Tuning a nanobody against a cold-shock domain protein

The target is a CSD domain-containing protein, where CSD stands for cold-shock domain, a small beta-barrel fold known for binding single-stranded nucleic acids.

Target sequence: MIKGTVDRYNEQNGFGFIKSETGENIFVHYTGIEMSGYKSLKPGQEVEFVIVEGQKGPQAARVRPVEQPVAGTTETSEETPNK

The binder is a nanobody (VHH) of 126 residues, with three variable loops, CDR1 to CDR3, carried on a framework.

Starting sequence: EVQLVESGGGVVQPGGSLRLSCAASGFTLSDYMMYWYRQAAGIERELIASILSDGSIHYVKSVKGRFTISRDNSENTMYLQMNSLRAEDTGLYYCAKMNYSGNWADVDFDDLTLYWGQGTLVTVSS

Predicted structure:
């Protein structure tokens, strides 16, 4: 996984760019965001991802927010939910 | 000249089905990322499904399991099969084409634009 920061993201159209930790802008389409129930990115958001390369060049895949390192191992409060 | 023409909209009862068509001309549909959007009154257009140039298919949560996107490359046409329709599915349904098809490393954010069809109206009401 590579780390980066979301540079721009159009939530209505589902695409944008991630600035990788090496300084490159990498295209991201919403289909490359792997999160249960959450497919939106915000400018400035830190993410981790992989780069996939194809005939049209690199794009970000498996994009997910960087969360704080572990809190507890058996976090039983999966109940959630206040909103 | 690029054209997208949606058809197949109409009035159906809750639980019913419709099949929308998006006939494309002026470009080869399978070369581009293609989308279905919908717009209810007073709300911004909402992306609901996509089919990418490699054939992979993606849905948003609100339609997954009820809607099926497909394409027929010999007819240059994309389809949306809509099953188990609900009142909240009412709206104007658009197909759209990503205009950029070049190398992602070379694209500017301002060049990432969509070409829109005119839409076909779907009304789910009893």
């Amino acid at each position: 996984m590579i780390k980066g920061t979301v540079d721009r993201y159009n939530e209505q159209n589902g695409f944008g760019f991630i600035k990788s930790e090496t300084g490159e802008n990498i295209f991201v389409h919403y289909t490359g965001i792997e999160m249960s129930g959450y497919k939106s990115l915000k400018p400035g958001q830190e993410v981790e991802f992989v780069i996939v390369e194809g005939q049209k060049g690199p794009q970000a895949a498996r994009v997910r927010p960087v969360e704080q390192p572990v809190a507890g191992t058996t976090e039983t409060s999966e109940e959630t939910p206040n909103k | 000249e690029v054209q997208l023409v949606e058809s197949g909209g109409g009035v159906v009862q809750p639980g019913g089905s419709l099949r929308l068509s998006c006939a494309a001309s002026g470009f080869t549909l399978s070369d581009y990322m293609m989308y279905w959007y919908r717009q209810a009154a007073g709300i911004e257009r909402e992306l609901i499904a996509s089919i990418l140039s490699d054939g992979s298919i993606h849905y948003v949560k609100s339609v997954k399991g009820r809607f099926t996107i497909s394409r027929d490359n010999s007819e240059n046409t994309m389809y949306l099969q809509m099953n188990s329709l609900r009142a909240e599915d009412t709206g104007l349904y658009y197909c759209a084409k990503m205009n950029y098809s070049g190398n992602w490393a070379d694209v500017d954010f301002d060049d990432l634009t969509l070409y829109w069809g005119q839409g076909t109206l779907v009304t789910v009401s009893s």

The site on the target includes the strand residues R8, Y9, N10, F15, G16, F17, F27, H29, P58 and Q59. Alongside them lie the helical Y30 and T31, a loop carrying Q12 and N13, and another carrying Q55, K56 and G57. Residues are numbered sequentially along each chain, not by an antibody scheme.

All structures and effects on binding here are computed, and none has been tested experimentally. Each mutant is made from, and compared with, the best binder so far, called the parent sequence.

1. Problem: Suppose G102L is introduced into the binder's CDR3. What happens to binding? Solution: Predicted binding decreases. Neither the parent sequence nor the mutant settles into a reliable position on the target, so contacts cannot explain the result. Glycine permits backbone shapes that leucine disfavors, and the loop may need that freedom. G102 stays.

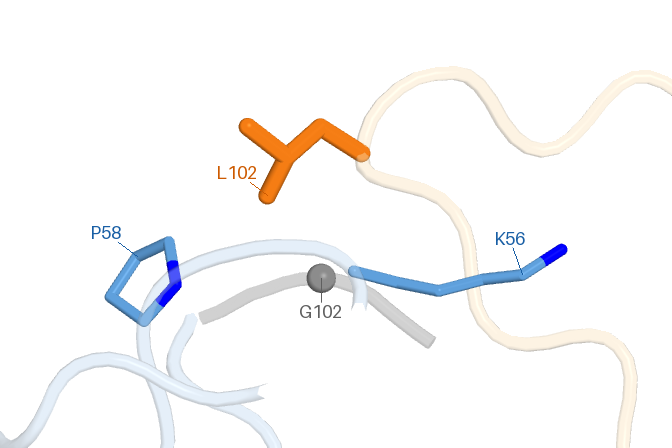
G102L near target K56 and P58, with the old binder laid onto the new pose, the old side chain in gray, the new one in orange and target residues in blue. Only one of the repeated predictions is pictured each time, with dashes for its possible hydrogen bonds; the text goes by what most predictions agree on, which may be fewer bonds.

2. Problem: True or false: L114A, in CDR3, makes the nanobody a weaker binder. Solution: True, it is predicted to become weaker. The binding geometry is uncertain both before and after the edit. Trimming leucine to alanine removes most of a hydrophobic side chain, which plausibly leaves less surface to bury. L114 is kept.

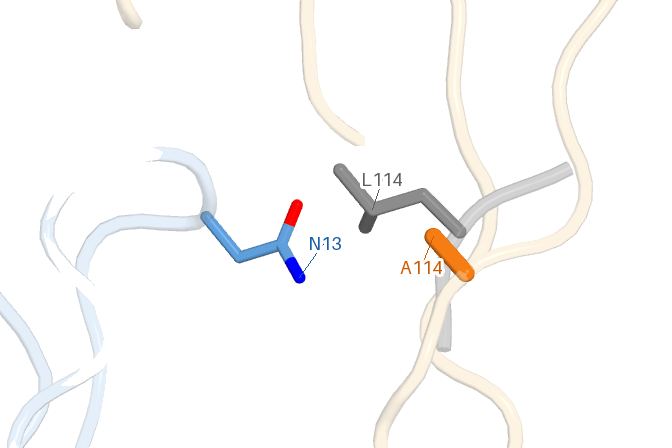
The binder's L114A edit beside target N13.

3. Problem: Would the S50R mutant, altered in CDR2, hurt the binder's grip on the target? Solution: Yes, it is expected to weaken binding. Again, there is no trustworthy complex to inspect on either side. A long, positively charged arginine may be hard to accommodate where a small serine sits. The parent sequence keeps S50.

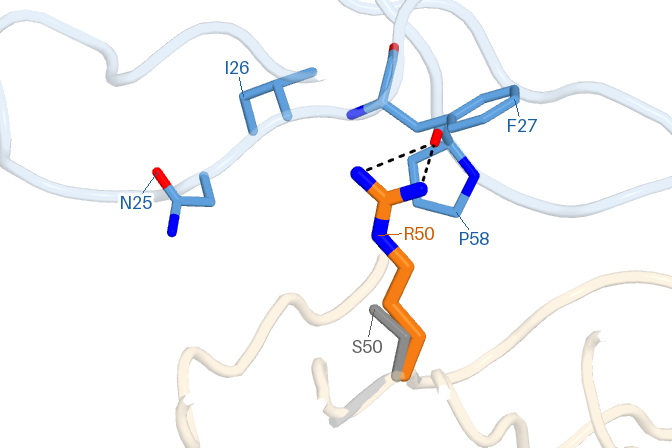
S50R with target N25, I26, F27 and P58, the old binder laid onto the new pose.

4. Problem: Would you expect A105S, in CDR3, to loosen this binder's hold? Solution: No, the predicted hold is about the same. The parent sequence has no dependable placement, and in the mutant the serine makes no consistent contact with the target. The added hydroxyl seems to find nothing useful to do, and the edit is not carried forward.

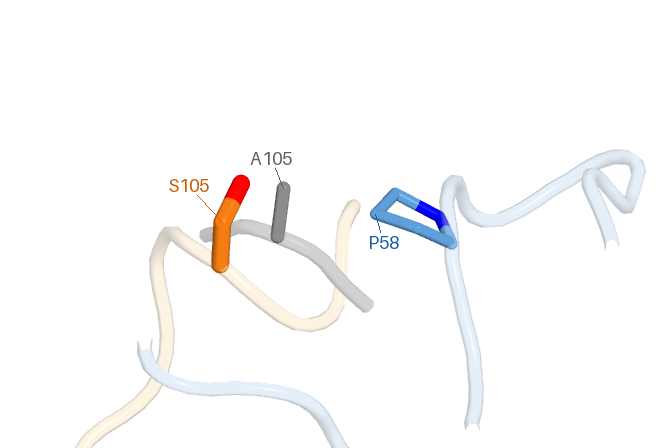
The binder's A105S edit beside target P58.

5. Problem: Evaluate the effect of the CDR3 edit W104F on affinity for the target. Solution: Predicted affinity increases. With tryptophan, the binder has no well-defined position. With phenylalanine it has one: F104 rests against target F27 and K56, and its backbone hydrogen-bonds to the backbone of K56. The smaller ring probably fits better against the target's aromatic ring and the hydrocarbon stretch of its lysine, letting the backbones meet. W104F joins the parent sequence.

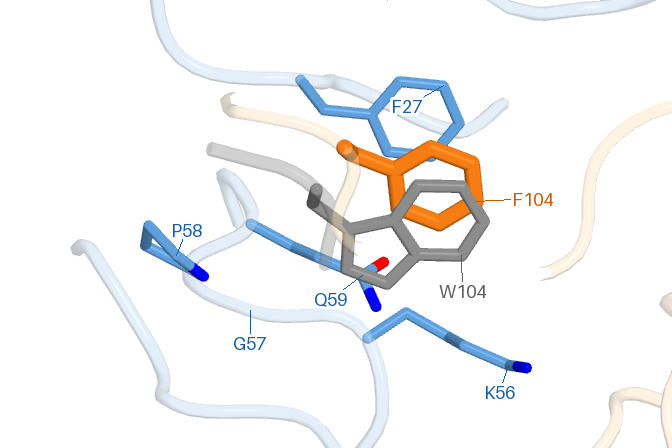
W104F among target F27, K56, G57, P58 and Q59.

6. Problem: What happens to binding if N103W is introduced next door in CDR3? Solution: Predicted binding decreases sharply. The binder's N103 only grazes target K56, G57 and P58, yet with tryptophan there, the complex can no longer be modeled reliably. Light contact need not mean spare room, and the large ring may crowd the target or reshape CDR3. N103 stays.

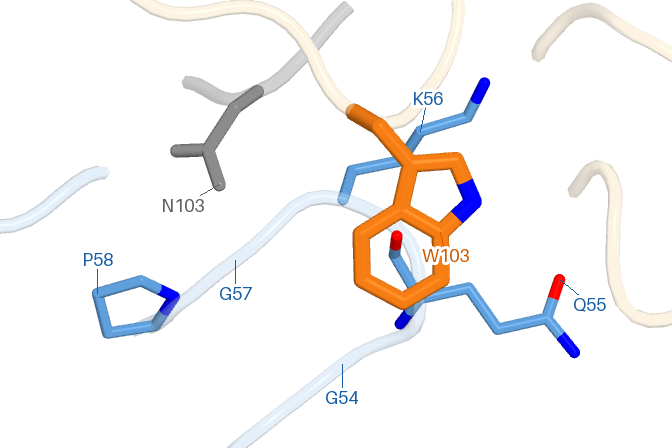
N103W laid onto the earlier design's pose, beside target residues G54 through P58.

7. Problem: True or false: F104Q, in CDR3, makes the nanobody a weaker binder. Solution: True, it is predicted to become far weaker. Phenylalanine lies against target F27 and K56 and makes a backbone hydrogen bond to K56, whereas the glutamine mutant finds no convincing position. Glutamine has the same backbone groups to offer, so the likely loss is the flat, nonpolar ring. F104 is retained.

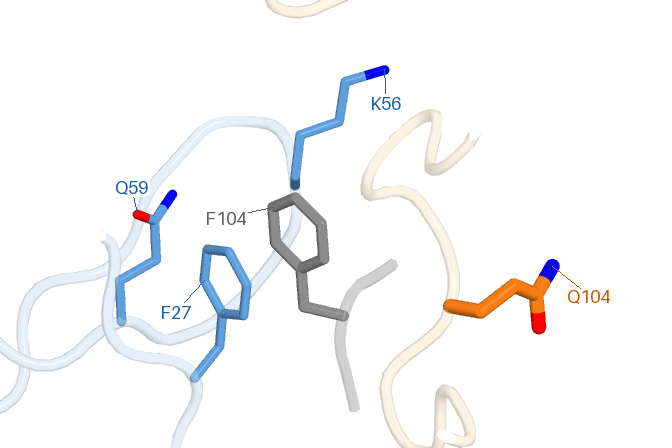
F104Q laid onto the earlier design's pose, with target F27, K56 and Q59.

8. Problem: Would the CDR3 edit L114I hurt the binder's grip? Solution: Yes, it is expected to weaken binding. In the parent sequence, L114 nestles against target N13 and F15, but with isoleucine the binder's placement becomes uncertain. The two side chains are equal in size and branch at different carbons. Since alanine also fares worse, the position seems to need leucine's shape as well as its bulk. L114 stays.

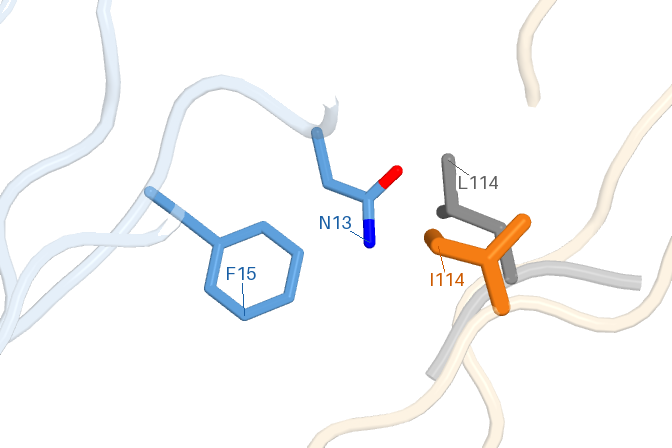
L114I next to target N13 and F15.

9. Problem: Would you expect F109W, in CDR3, to loosen the binder's hold? Solution: No, it is predicted to tighten it. Both rings lie against target R8, Y9, N10 and F17, though only phenylalanine touches G16. Elsewhere, binder M98 gains contact with target F27, binder A105 with target P58, and binder V107 with target F17. The salt bridge from binder D110 to target R8 disappears. The larger ring appears to reseat CDR3, with the added nonpolar packing outweighing the lost charge pair. F109W is carried forward.

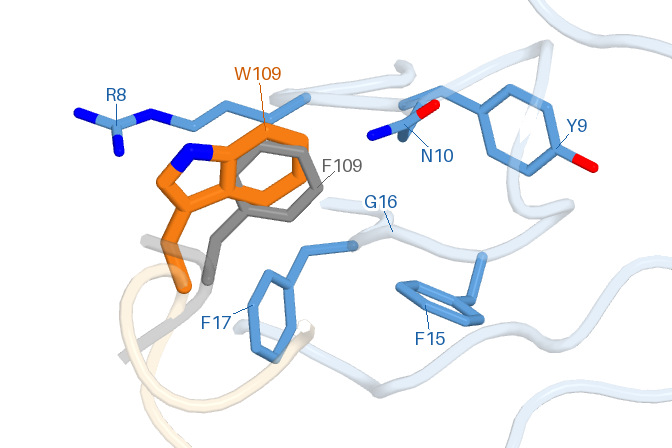
F109W with target R8, Y9, N10, F15, G16 and F17.

10. Problem: Evaluate the effect of F104Y, in CDR3, on affinity. Solution: Computed affinity decreases. Tyrosine preserves the packing against target F27 and K56 and the backbone hydrogen bond, and it also reaches target Q59. However, binder L52 loses contact with target H29. The extra hydroxyl may be costly to bury or may nudge the binder out of place. The parent sequence keeps F104.

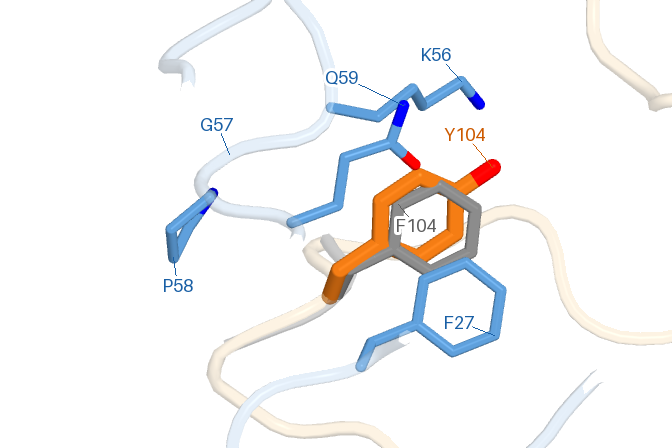
F104Y among target F27, K56, G57, P58 and Q59.

11. Problem: Suppose D31E is introduced into CDR1. What happens to binding? Solution: Predicted binding stays about where it is. Aspartate and glutamate both hydrogen-bond to target K56 through their backbone, which probably explains why lengthening the acidic side chain matters so little. The edit is not adopted.

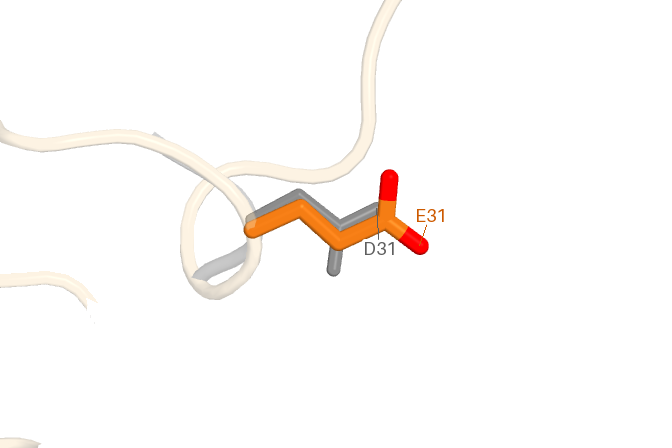
The binder's D31E edit, with no target residue close enough to be drawn.

12. Problem: True or false: M33Y, in CDR1, makes the nanobody a weaker binder. Solution: False, it is predicted to become stronger. Methionine leans on target H29, and tyrosine keeps that contact while adding a hydrogen bond to target Q59. In CDR2, binder D54 also gains packing and a backbone hydrogen bond with target Q55. A rigid ring with a polar tip seems well suited to covering the histidine and reaching the glutamine. M33Y enters the parent sequence.

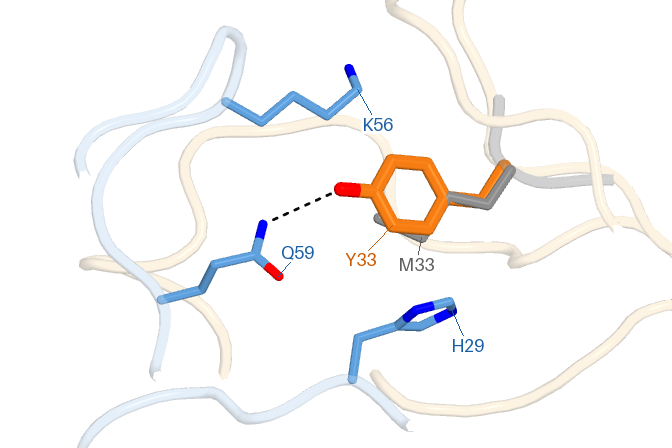
M33Y with target H29, K56 and Q59.

13. Problem: Would the S101T mutant, altered in CDR3, hurt the binder's grip? Solution: Yes, modeled binding weakens. Threonine keeps serine's backbone hydrogen bond to target K56 and adds a further hydrogen bond to that lysine, but binder D54 no longer packs against target Q55. The extra methyl group may shift the neighboring loops enough to cost more than the new bond provides. S101 stays.

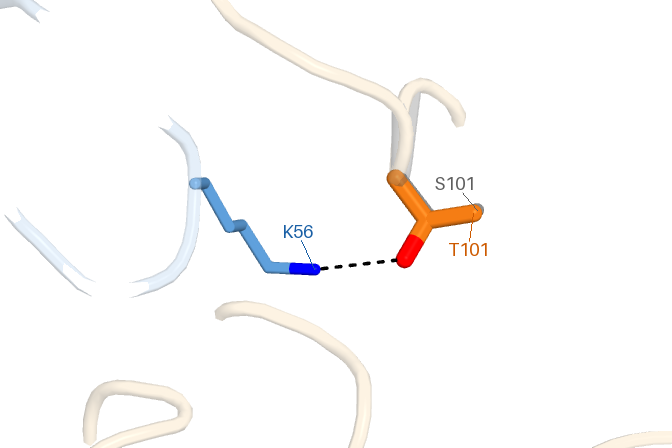
The binder's S101T edit beside target K56.

14. Problem: Would you expect Y33R, in CDR1, to loosen the binder's hold? Solution: Yes, the predicted hold loosens greatly. Tyrosine covers target H29 and hydrogen-bonds to target Q59, while the arginine mutant has no reliable arrangement on the target. Both methionine and tyrosine pack here without a charge, so partly burying a positive group may be the trouble. Y33 is kept.

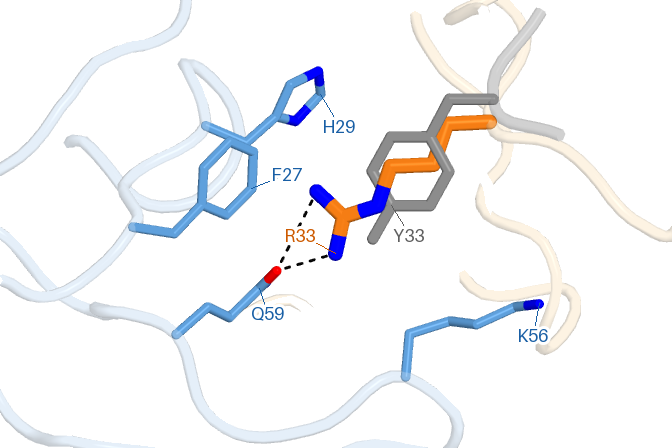
Y33R laid onto the earlier design's pose, with target F27, H29, K56 and Q59.

15. Problem: Evaluate the effect of the CDR3 edit F104Y on affinity, now that the parent sequence carries Y33. Solution: Predicted affinity decreases steeply. The ring still meets target F27 and K56, and the backbone hydrogen bond survives. Binder S53 gains a hydrogen bond to target Q55, but binder V107 loses its packing against target F27. In both backgrounds, then, tyrosine costs a packing contact elsewhere, suggesting that its hydroxyl disturbs how the binder sits. F104 remains.

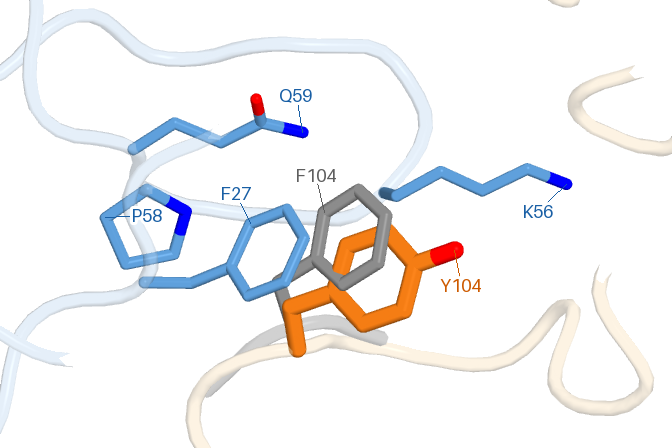
F104Y with target F27, K56, P58 and Q59.

16. Problem: What happens to binding if A105I is introduced into CDR3? Solution: Predicted binding falls by a large margin. Isoleucine touches target P58 just as alanine does, but the hydrogen bond from binder Y33 to target Q59 is lost. The branched side chain may wedge the surfaces apart, a reading consistent with the small serine making little difference earlier. A105 stays.

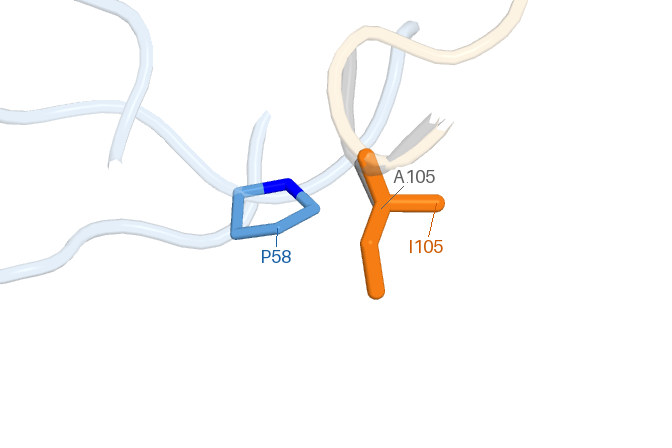
The binder's A105I edit beside target P58.

17. Problem: True or false: D31G, in CDR1, makes the nanobody a weaker binder. Solution: False, its predicted binding barely shifts. Glycine keeps the backbone hydrogen bond to target K56, and binder S53 gains a hydrogen bond to target Q55 with no evident benefit. As with glutamate, the result suggests that the backbone does the work here. The parent sequence keeps D31.

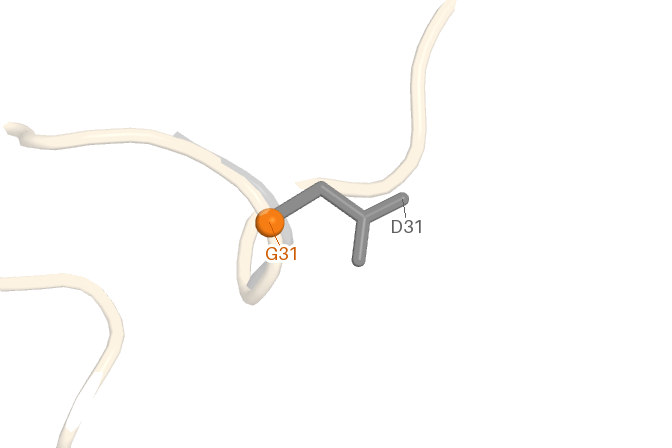
The binder's D31G edit, with no target residue near enough to be shown.

The best design in the series combines W104F, F109W and M33Y. Its predicted binding is far better than that of the starting sequence, although confidence in the modeled interface is only moderate.

Final sequence: EVQLVESGGGVVQPGGSLRLSCAASGFTLSDYYMYWYRQAAGIERELIASILSDGSIHYVKSVKGRFTISRDNSENTMYLQMNSLRAEDTGLYYCAKMNYSGNFADVDWDDLTLYWGQGTLVTVSS

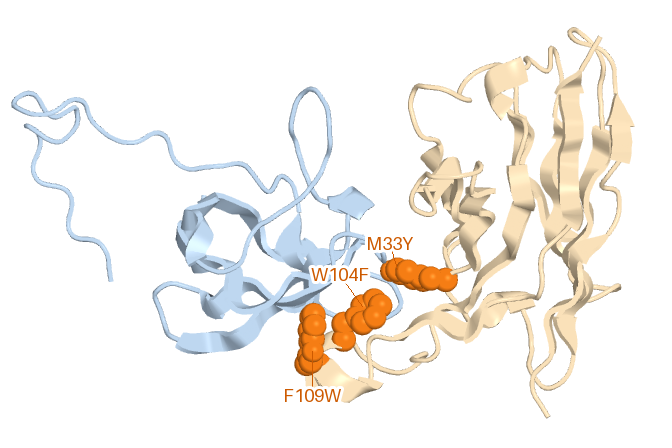
The whole final complex, with the target in pale blue, the binder in pale orange and the side chains that differ from the start as orange spheres.

So what does this target want from a binder? The predictions favor a hydrophobic CDR3 spread over the target's aromatic residues F15, F17 and F27. The binder's M98, V107 and L112 share that job with three positions where side chains are compared directly. Phenylalanine is preferred at 104, against target F27 and K56, tryptophan at 109, against target R8 to N10 and F17, and leucine at 114, against target N13 and F15.

Around that core, the predictions favor tyrosine at binder position 33, bridging target H29 and Q59, and backbone hydrogen bonds to target K56 from binder positions 31, 101 and 104 and to target Q55 from binder D54. The final model also has hydrogen bonds from binder Y35, Y37 and S50 to target H29, the Q12 backbone and Y30, respectively, while binder L47 and H58 rest on target Y30 and T31. Position 31 accepts aspartate, glutamate or glycine about equally.

The predictions argue against extra bulk at the binder's S50, S101, G102 and N103, a large branched residue at 105, arginine at 33, and alanine or isoleucine at 114. At 104, they disfavor the larger or more polar tryptophan, tyrosine and glutamine. They also favor judging an edit by the whole interface, since a contact gained at the edited residue can come with a loss somewhere else.